A tyrosine on a helix of the target, a pathogenicity island protein from the Staphylococcus intermedius group, lay within reach of all three binding loops (CDRs) of the starting nanobody. Every structure and outcome here was computed, and none was tested in an experiment.

Target sequence: MKFNVRVIMKQFTKFNEKLQDWSGDVITTGGFNLGESKSNNFYDVLEVLQDYYDVEENDIDIDTSSDGQITYLTFSIVEDANGLPVPETDGEYLTDYFVVVEKTEIVPFVKN

Starting nanobody: ELQLVESGGGLVQAGGSLTVSCAASGFLSNFFRIGWSRQAPGKERELVAAIISNGRTKYADTVKGRFTISRDNAKNTLYLQMNSLKPEDTAMYYCAASDEIGDAFDPDSYDYWGQGTQVTVSG

Predicted starting complex, target first:
């Protein structure tokens, strides 16, 4: 069993200085395929994603489908104009990441 | 099949700068994680810089602030700009690539490797 990993992102502009919060419209949508993992352990994939995006597990919303085949990871990063993570006061964009981690092999169900 | 050929190595004085290049003969895609590793005599191979398919760059602490990885997709070429070189940067430098998600600093996570280019820092 391996995992296929893909990423969907949405970007927002307009940090609102009075509210100290993001209030802009979505300006960009996109996505990346990160490929299959070499590991059969979901937590190895999670650790690599945390390193790729510089996010802590506690900042990631993790939701697994009822059949256990797909896990959704969501998190947000404030980024500068070059796509580097920065403190909110330095940020050009807020980027919402939606990561889909899907098992690549389904073992047939057999009852004896 | 992806093939990788490094060039631009040589002898340089400590404190100097050097850029090494990696030409790819196959198609590079957004799914490749690509990077530079090095191996000094008697030492294990180590990753020093990587570009992940999302465009983010990662650096080993030993080179952070001195080395810059970049790529030119039109030329299908990966670069490593090395500044403020030290004698301990002396190594064979290898270009590496993977089409799978994995730890950017684990050499075993890379499937494609070049033959290397020697960088020697004297002084």
């Amino acid at each position: 069993m391996k995992f296929n990993v893909r990423v969907i992102m949405k970007q927002f502009t307009k940090f609102n200085e009075k509210l100290q919060d993001w209030s802009g419209d979505v300006i960009t949508t996109g996505g990346f395929n990160l490929g299959e993992s070499k590991s059969n352990n979901f937590y190895d994939v999670l650790e690599v994603l945390q390193d790729y995006y510089d996010v802590e597990e506690n900042d990631i919303d993790i939701d697994t489908s009822s059949d256990g085949q797909i896990t959704y990871l969501t998190f947000s990063i404030v980024e500068d104009a070059n796509g580097l993570p920065v403190p909110e006061t330095d940020g050009e964009y807020l980027t919402d990441y939606f990561v889909v981690v899907e098992k690549t092999e389904i073992v047939p169900f057999v009852k004896n | 099949e992806l093939q990788l050929v490094e060039s631009g190595g040589g002898l340089v004085q400590a404190g100097g700068s050097l850029t090494v290049s990696c030409a790819a003969s196959g198609f590079l895609s957004n799914f490749f994680r690509i990077g530079w590793s090095r191996q000094a005599p008697g030492k294990e191979r180590e990753l020093v810089a990587a570009i992940i398919s999302n465009g983010r760059t990662k650096y080993a602490d030993t080179v952070k602030g001195r080395f810059t990885i970049s790529r030119d997709n039109a030329k299908n070429t990966l670069y490593l700009q090395m500044n403020s070189l030290k004698p301990e940067d002396t190594a064979m430098y290898y270009c590496a690539a993977s089409d799978e998600i994995g730890d950017a600093f684990d050499p075993d996570s890379y499937d494609y490797w070049g033959q290397g280019t020697q960088v020697t820092v004297s002084g």

Numbering ran sequentially along each chain, not by an antibody scheme. That tyrosine, target Tyr52, met binder Arg33, Ile52, Ile101 and Gly102. Nearby, the target offered acidic helix residues, a strand at Leu34 to Glu36, and loops bearing Lys38 and Pro85. Each variant was made from and compared with the working design, the best so far.

## Variant 1: position 56

Changing arginine 56 to valine in CDR2 brought a large predicted loss. Arginine had lain against target Tyr53 and Pro85 and formed salt bridges with Asp54 and Glu79. Valine could offer no such charge pairing, which may explain why no reliable complex emerged.

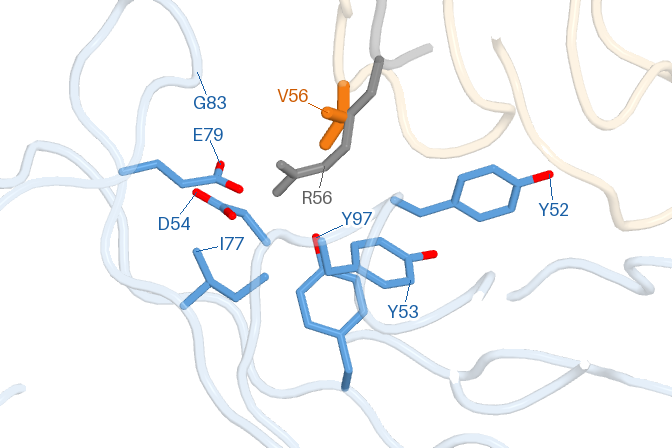
Arginine 56 (gray) to valine (orange), with target residues including Tyr53, Asp54 and Glu79 in blue. Dashes in these pictures mark polar contacts in a single prediction; the text goes by what most predictions agree on, which may be fewer bonds.

## Variant 2: position 52

Isoleucine 52 to serine, in CDR2, was predicted to weaken binding greatly. Isoleucine had rested on target Tyr52, and small, polar serine probably covered that ring poorly, though the variant's placement was uncertain.

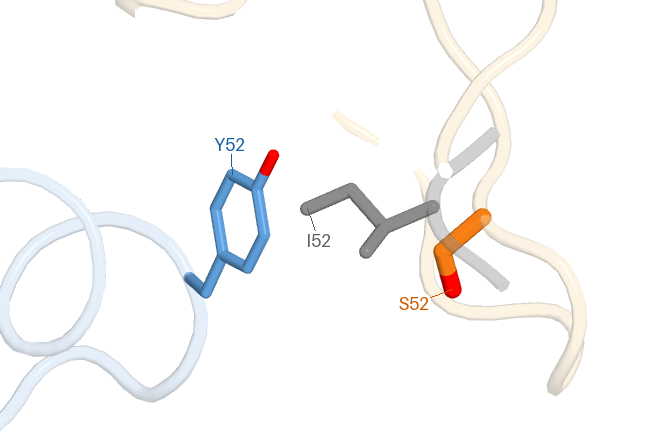
Isoleucine 52 to serine, overlaid on the earlier pose beside target Tyr52.

## Variant 3: position 103

With aspartate 103 to tyrosine in CDR3, predicted affinity rose sharply, and this became the working design. Aspartate had sat near the like charge of target Asp51. Tyrosine lay against target Glu47, Val48 and Asp51 and hydrogen bonded to Glu47, plausibly replacing repulsion with a fit along the helix. Elsewhere, binder Ser53 and Asn54 gained contacts, while Arg56 lost its bridge to target Glu79.

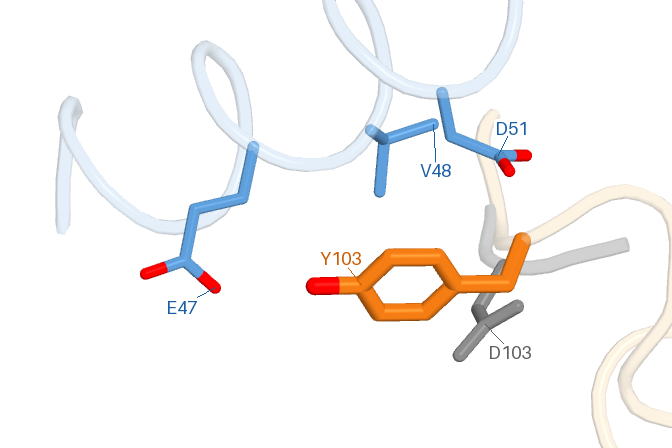
Aspartate 103 to tyrosine, with target Glu47, Val48 and Asp51.

## Variant 4: positions 52 and 54

Isoleucine 52 to leucine with asparagine 54 to leucine made a much poorer predicted binder. In CDR2, isoleucine had touched target Tyr52, while asparagine had met target Val7, Met9 and Phe32 and hydrogen bonded to Tyr53. No dependable pose resulted, and the two effects could not be separated.

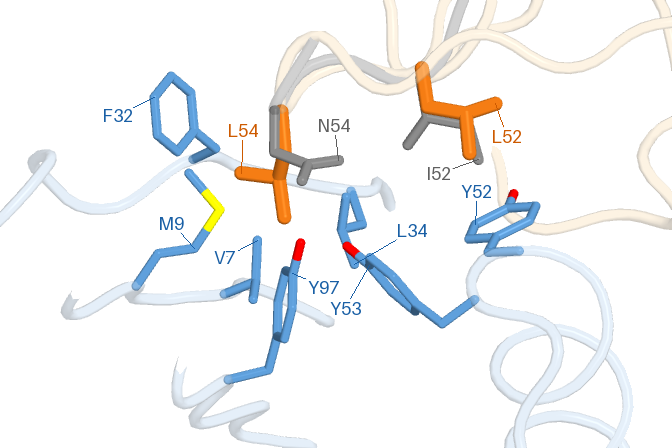
Isoleucine 52 and asparagine 54 to leucine, overlaid on the earlier pose near target Tyr52 and Tyr53.

## Variant 5: position 56

Arginine 56 to valine, now alongside binder Tyr103, was predicted to impair binding. Valine still touched target Tyr53, but lost Pro85, the Asp54 salt bridge and hydrogen bonds to the Tyr52 and Tyr53 backbone. It apparently lacked the reach and polarity used in this pose.

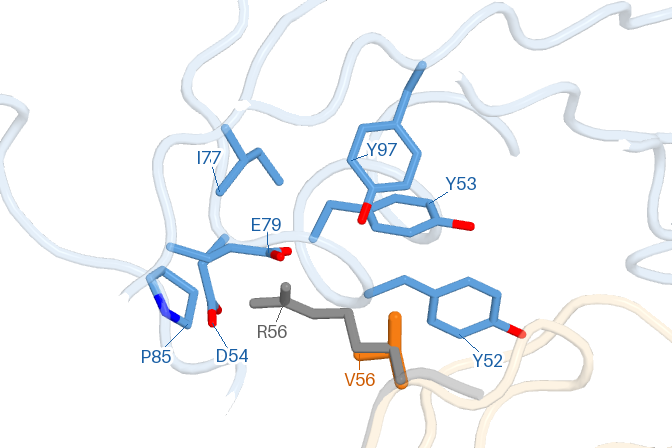
Arginine 56 to valine, with target Tyr53, Asp54 and Pro85.

## Variant 6: position 56

Predicted affinity fell steeply on changing arginine 56 to lysine, and the binder could not be placed reliably. Charge alone seemed insufficient to replace arginine's hydrogen bonds to the target backbone. The contacts did not explain why lysine fared worse than valine.

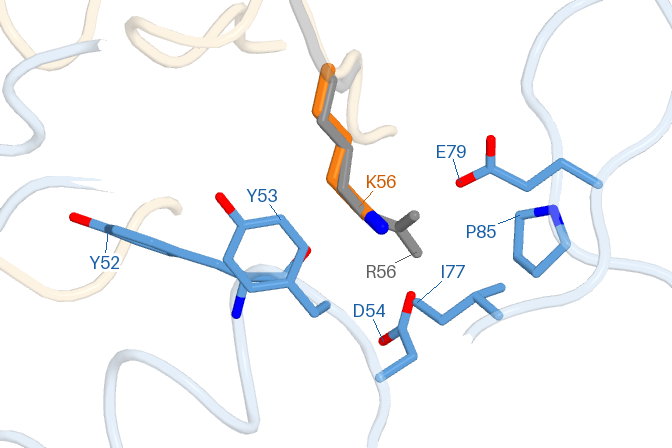
Arginine 56 to lysine, overlaid on the earlier pose near target Tyr53 and Asp54.

## Variant 7: positions 52 and 101

Isoleucine 52 to valine with isoleucine 101 to valine gave a large predicted loss. In CDR3, Ile101 had nestled among target Val5, Val48, Leu49 and Tyr52, its backbone bonded to that of Glu36. Shortening both side chains may have loosened the fit around target Tyr52, but the pose was uncertain and neither change was isolated.

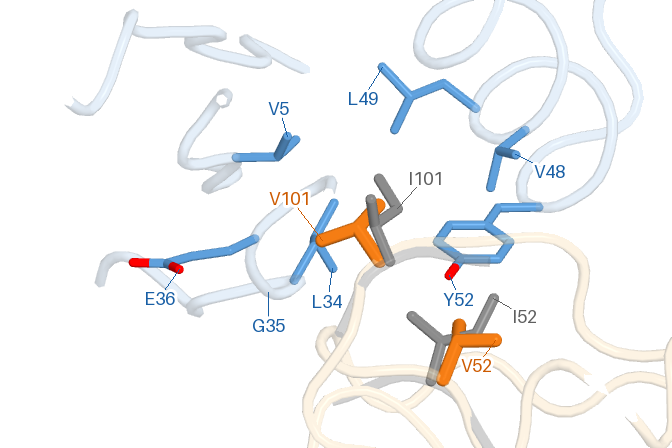
Isoleucines 52 and 101 to valine, overlaid on the earlier pose near target Val5, Val48 and Tyr52.

## Variant 8: position 54

Asparagine 54 to leucine alone was predicted to weaken binding. Leucine kept only target Phe32, giving up Val7, Met9 and the Tyr53 hydrogen bond, which a hydrocarbon side chain cannot make. The binder's own Phe32 also left the target strand, and gains at binder Phe31 and Arg56 apparently did not compensate.

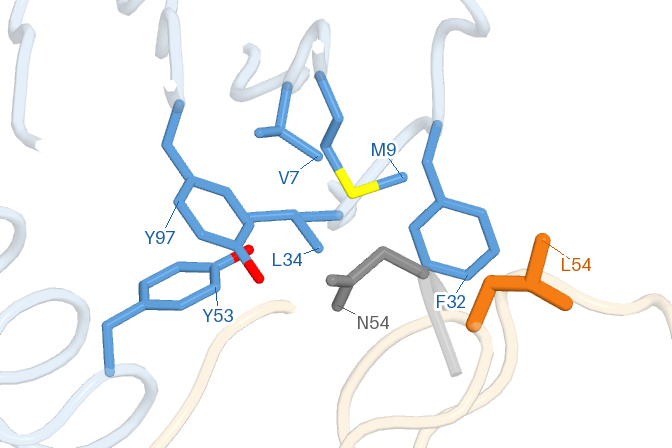
Asparagine 54 to leucine, with target Val7, Met9, Phe32 and Tyr53.

## Variant 9: position 101

Isoleucine 101 to tyrosine left predicted affinity about level, so isoleucine stayed. Tyrosine preserved the backbone pairing with target Glu36 and added hydrogen bonds to the Val45 and Leu49 backbone. Binder Asn54, however, lost target Val7, Met9 and its bond to Tyr53, perhaps cancelling the benefit.

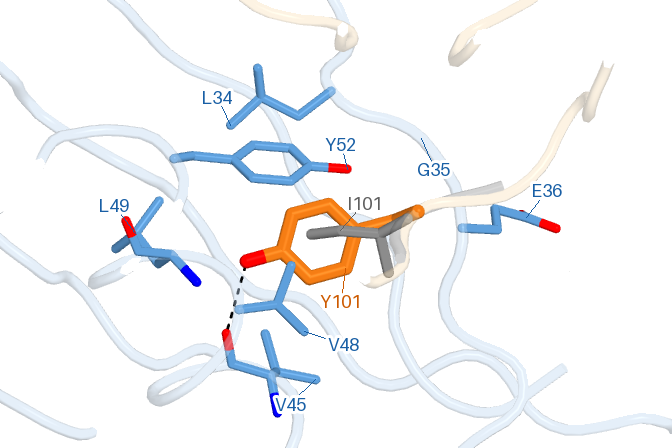
Isoleucine 101 to tyrosine, with target Glu36, Val45 and Leu49.

## Variant 10: position 103

Tyrosine 103 to histidine produced a poorer predicted binder. The smaller ring still met target Glu47 and Val48, but lost Asp51 and the Glu47 hydrogen bond, suggesting that tyrosine's length and hydroxyl mattered. Binder Ser53 and Asn54 also lost hydrogen bonds.

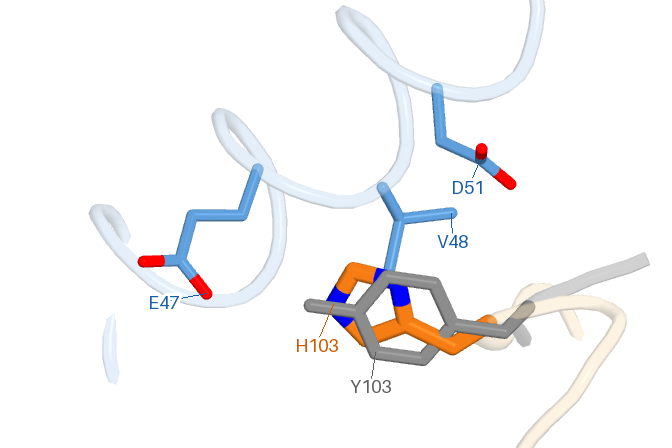
Tyrosine 103 to histidine, with target Glu47, Val48 and Asp51.

## Variant 11: position 102

Glycine 102 to asparagine, in CDR3, was predicted to impair binding severely. Glycine's backbone had hydrogen bonded to target Tyr52, whereas the variant found no convincing pose. A side chain may have crowded that approach or strained the loop.

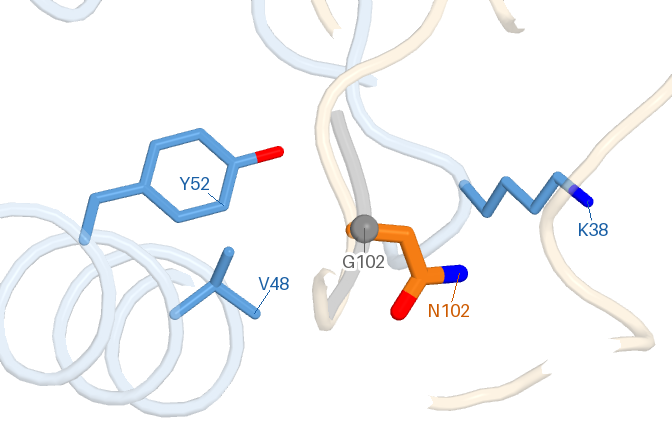
Glycine 102 to asparagine, with target Lys38, Val48 and Tyr52.

## Variant 12: position 32

Changing phenylalanine 32 to leucine in CDR1 caused a large predicted loss. The ring had spanned target Asn33, Leu34 and Gly35, but leucine missed Gly35, and binder Ser53 and Asn54 lost contacts too. A flat ring of this size may have helped seat the neighbouring loop.

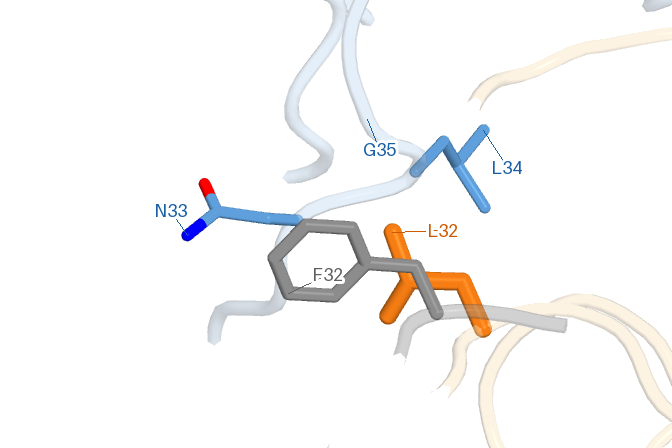
Phenylalanine 32 to leucine, with target Asn33, Leu34 and Gly35.

## Variant 13: position 102

With glycine 102 to leucine, predicted affinity fell sharply. No trustworthy pose showed whether the backbone bond to target Tyr52 survived. Polar and nonpolar replacements had now fared alike, pointing to glycine's small size or flexibility.

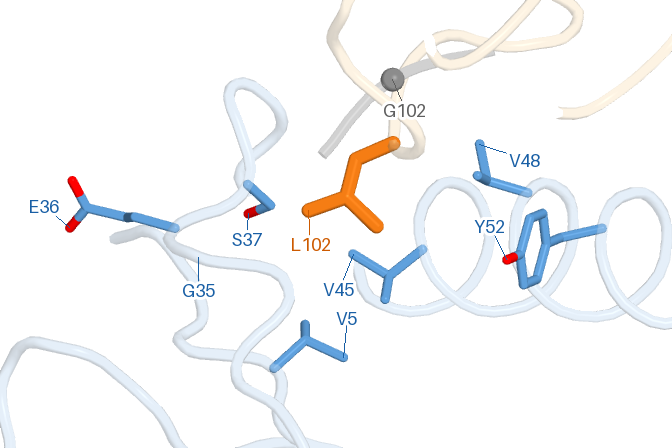
Glycine 102 to leucine, with target Glu36, Val48 and Tyr52.

## Variant 14: position 52

Isoleucine 52 to phenylalanine was predicted to improve binding and entered the working design. The ring reached target Asp51 as well as Tyr52, and the pose shifted. Binder Phe32 traded target Asn33 and Gly35 for Val48 and Tyr52, while binder Ser53 gained a hydrogen bond to Tyr52 and Arg33 lost one. The gain may have reflected this whole regrouping around the helix.

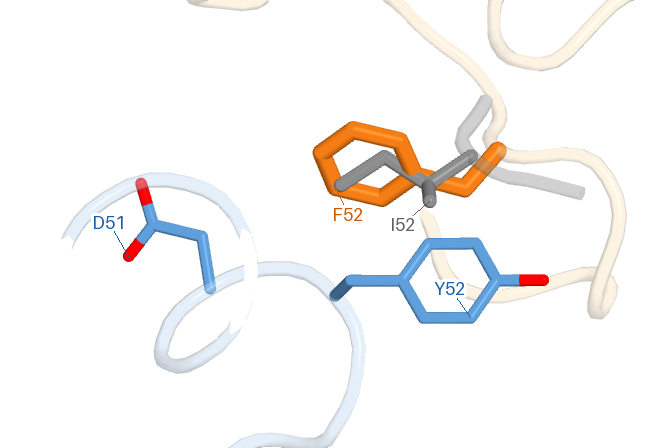
Isoleucine 52 to phenylalanine near target Asp51 and Tyr52, with the old binder overlaid on the new pose.

## Variant 15: position 32

Phenylalanine 32 to tryptophan made a far poorer predicted binder. Phenylalanine had fitted among target Leu34, Val48 and Tyr52. The larger ring possibly overfilled that space, although the complex was too uncertain to tell.

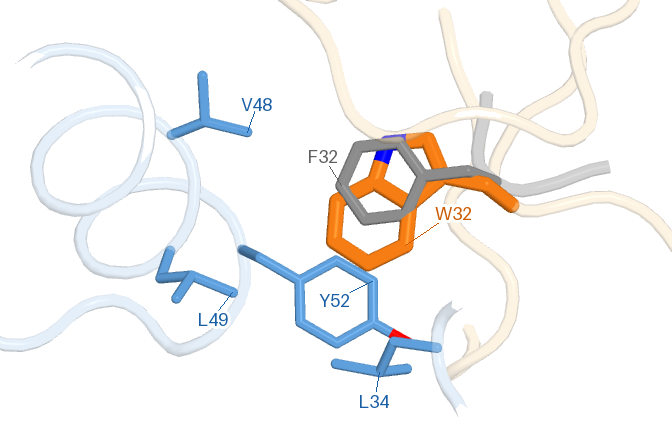
Phenylalanine 32 to tryptophan, with target Leu34, Val48 and Tyr52.

## Variant 16: position 54

Asparagine 54 to phenylalanine was predicted to weaken binding greatly. Hydrogen bonds with target Tyr52 gave way to contacts with Val7, Phe32, Leu34 and Tyr53. The pose moved, and binder Phe32 and Phe52 lost their recently gained helix contacts. The added hydrophobic surface seemed a poor exchange.

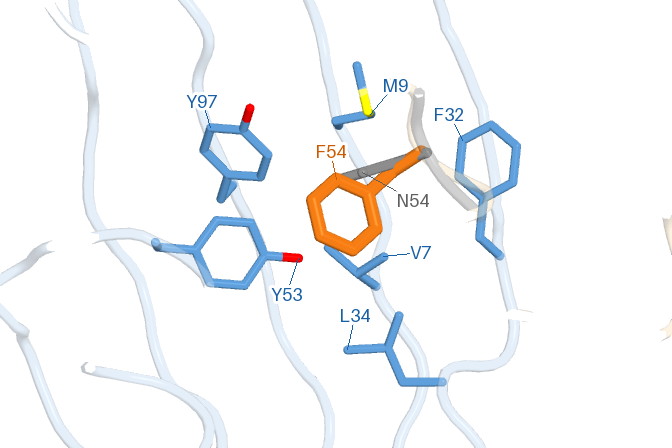
Asparagine 54 to phenylalanine near target Val7, Phe32 and Tyr53, with the old binder overlaid on the new pose.

## Variant 17: positions 56 and 105

Arginine 56 to valine with phenylalanine 105 to leucine gave a predicted gain, and both were kept. Arginine had leaned on target Tyr53 and Asp54, by now without a salt bridge, whereas valine met the nonpolar Leu84 and Pro85. Binder Lys58 also settled against target Asp51. Position 105, in CDR3, had no lasting target contact before or after. The pose adopted with Phe52 may have suited valine, but neither change could be credited alone.

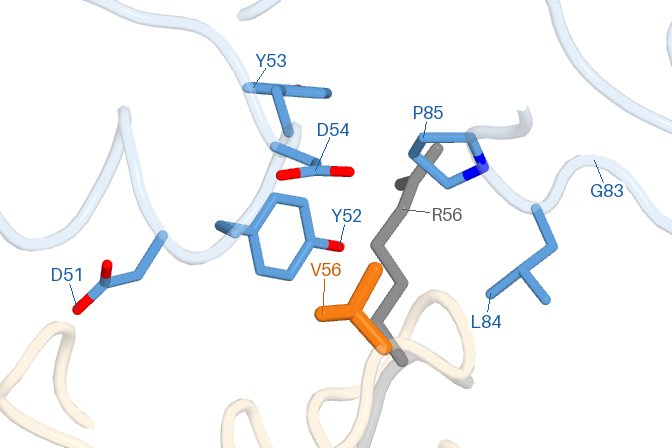
Arginine 56 to valine, with target Tyr53, Asp54, Leu84 and Pro85.

## The final design

Variant 17 ranked best overall, a far better predicted binder than the start. It carried isoleucine 52 to phenylalanine, arginine 56 to valine, aspartate 103 to tyrosine and phenylalanine 105 to leucine, and its interface was modelled with confidence.

Final nanobody: ELQLVESGGGLVQAGGSLTVSCAASGFLSNFFRIGWSRQAPGKERELVAAIFSNGVTKYADTVKGRFTISRDNAKNTLYLQMNSLKPEDTAMYYCAASDEIGYALDPDSYDYWGQGTQVTVSG

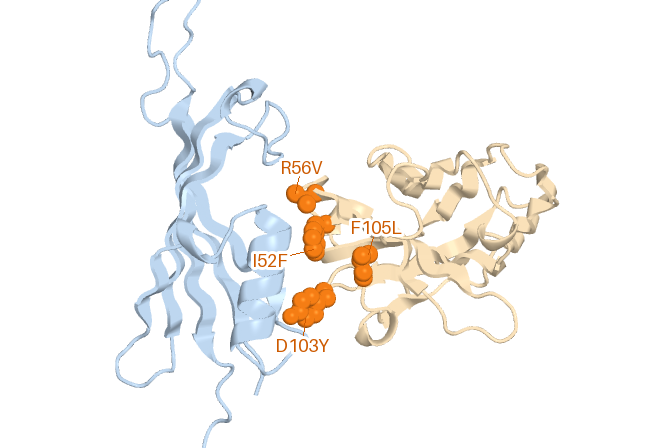
The final complex, with the target pale blue, the binder pale orange and side chains differing from the start as orange spheres.

The predictions favored surrounding target Tyr52 with phenylalanines at binder positions 32 and 52 and hydrogen bonds from Ser53 and Asn54. In CDR3, they favored glycine at 102, tyrosine at 103 against the acidic helix, and a sizeable side chain at 101, isoleucine or tyrosine, whose backbone paired with the target strand. Binder Glu100, Asp111 and Lys58, never varied, formed salt bridges, the acids with target Lys38 and the lysine with Asp51. Position 56 depended on context: arginine was preferred in the earlier designs, and valine only alongside Phe52 and Leu105.

The predictions disfavored aspartate or histidine at binder position 103, a side chain at 102, serine at 52, lysine at 56, hydrophobic replacements at 54, and leucine or tryptophan at 32.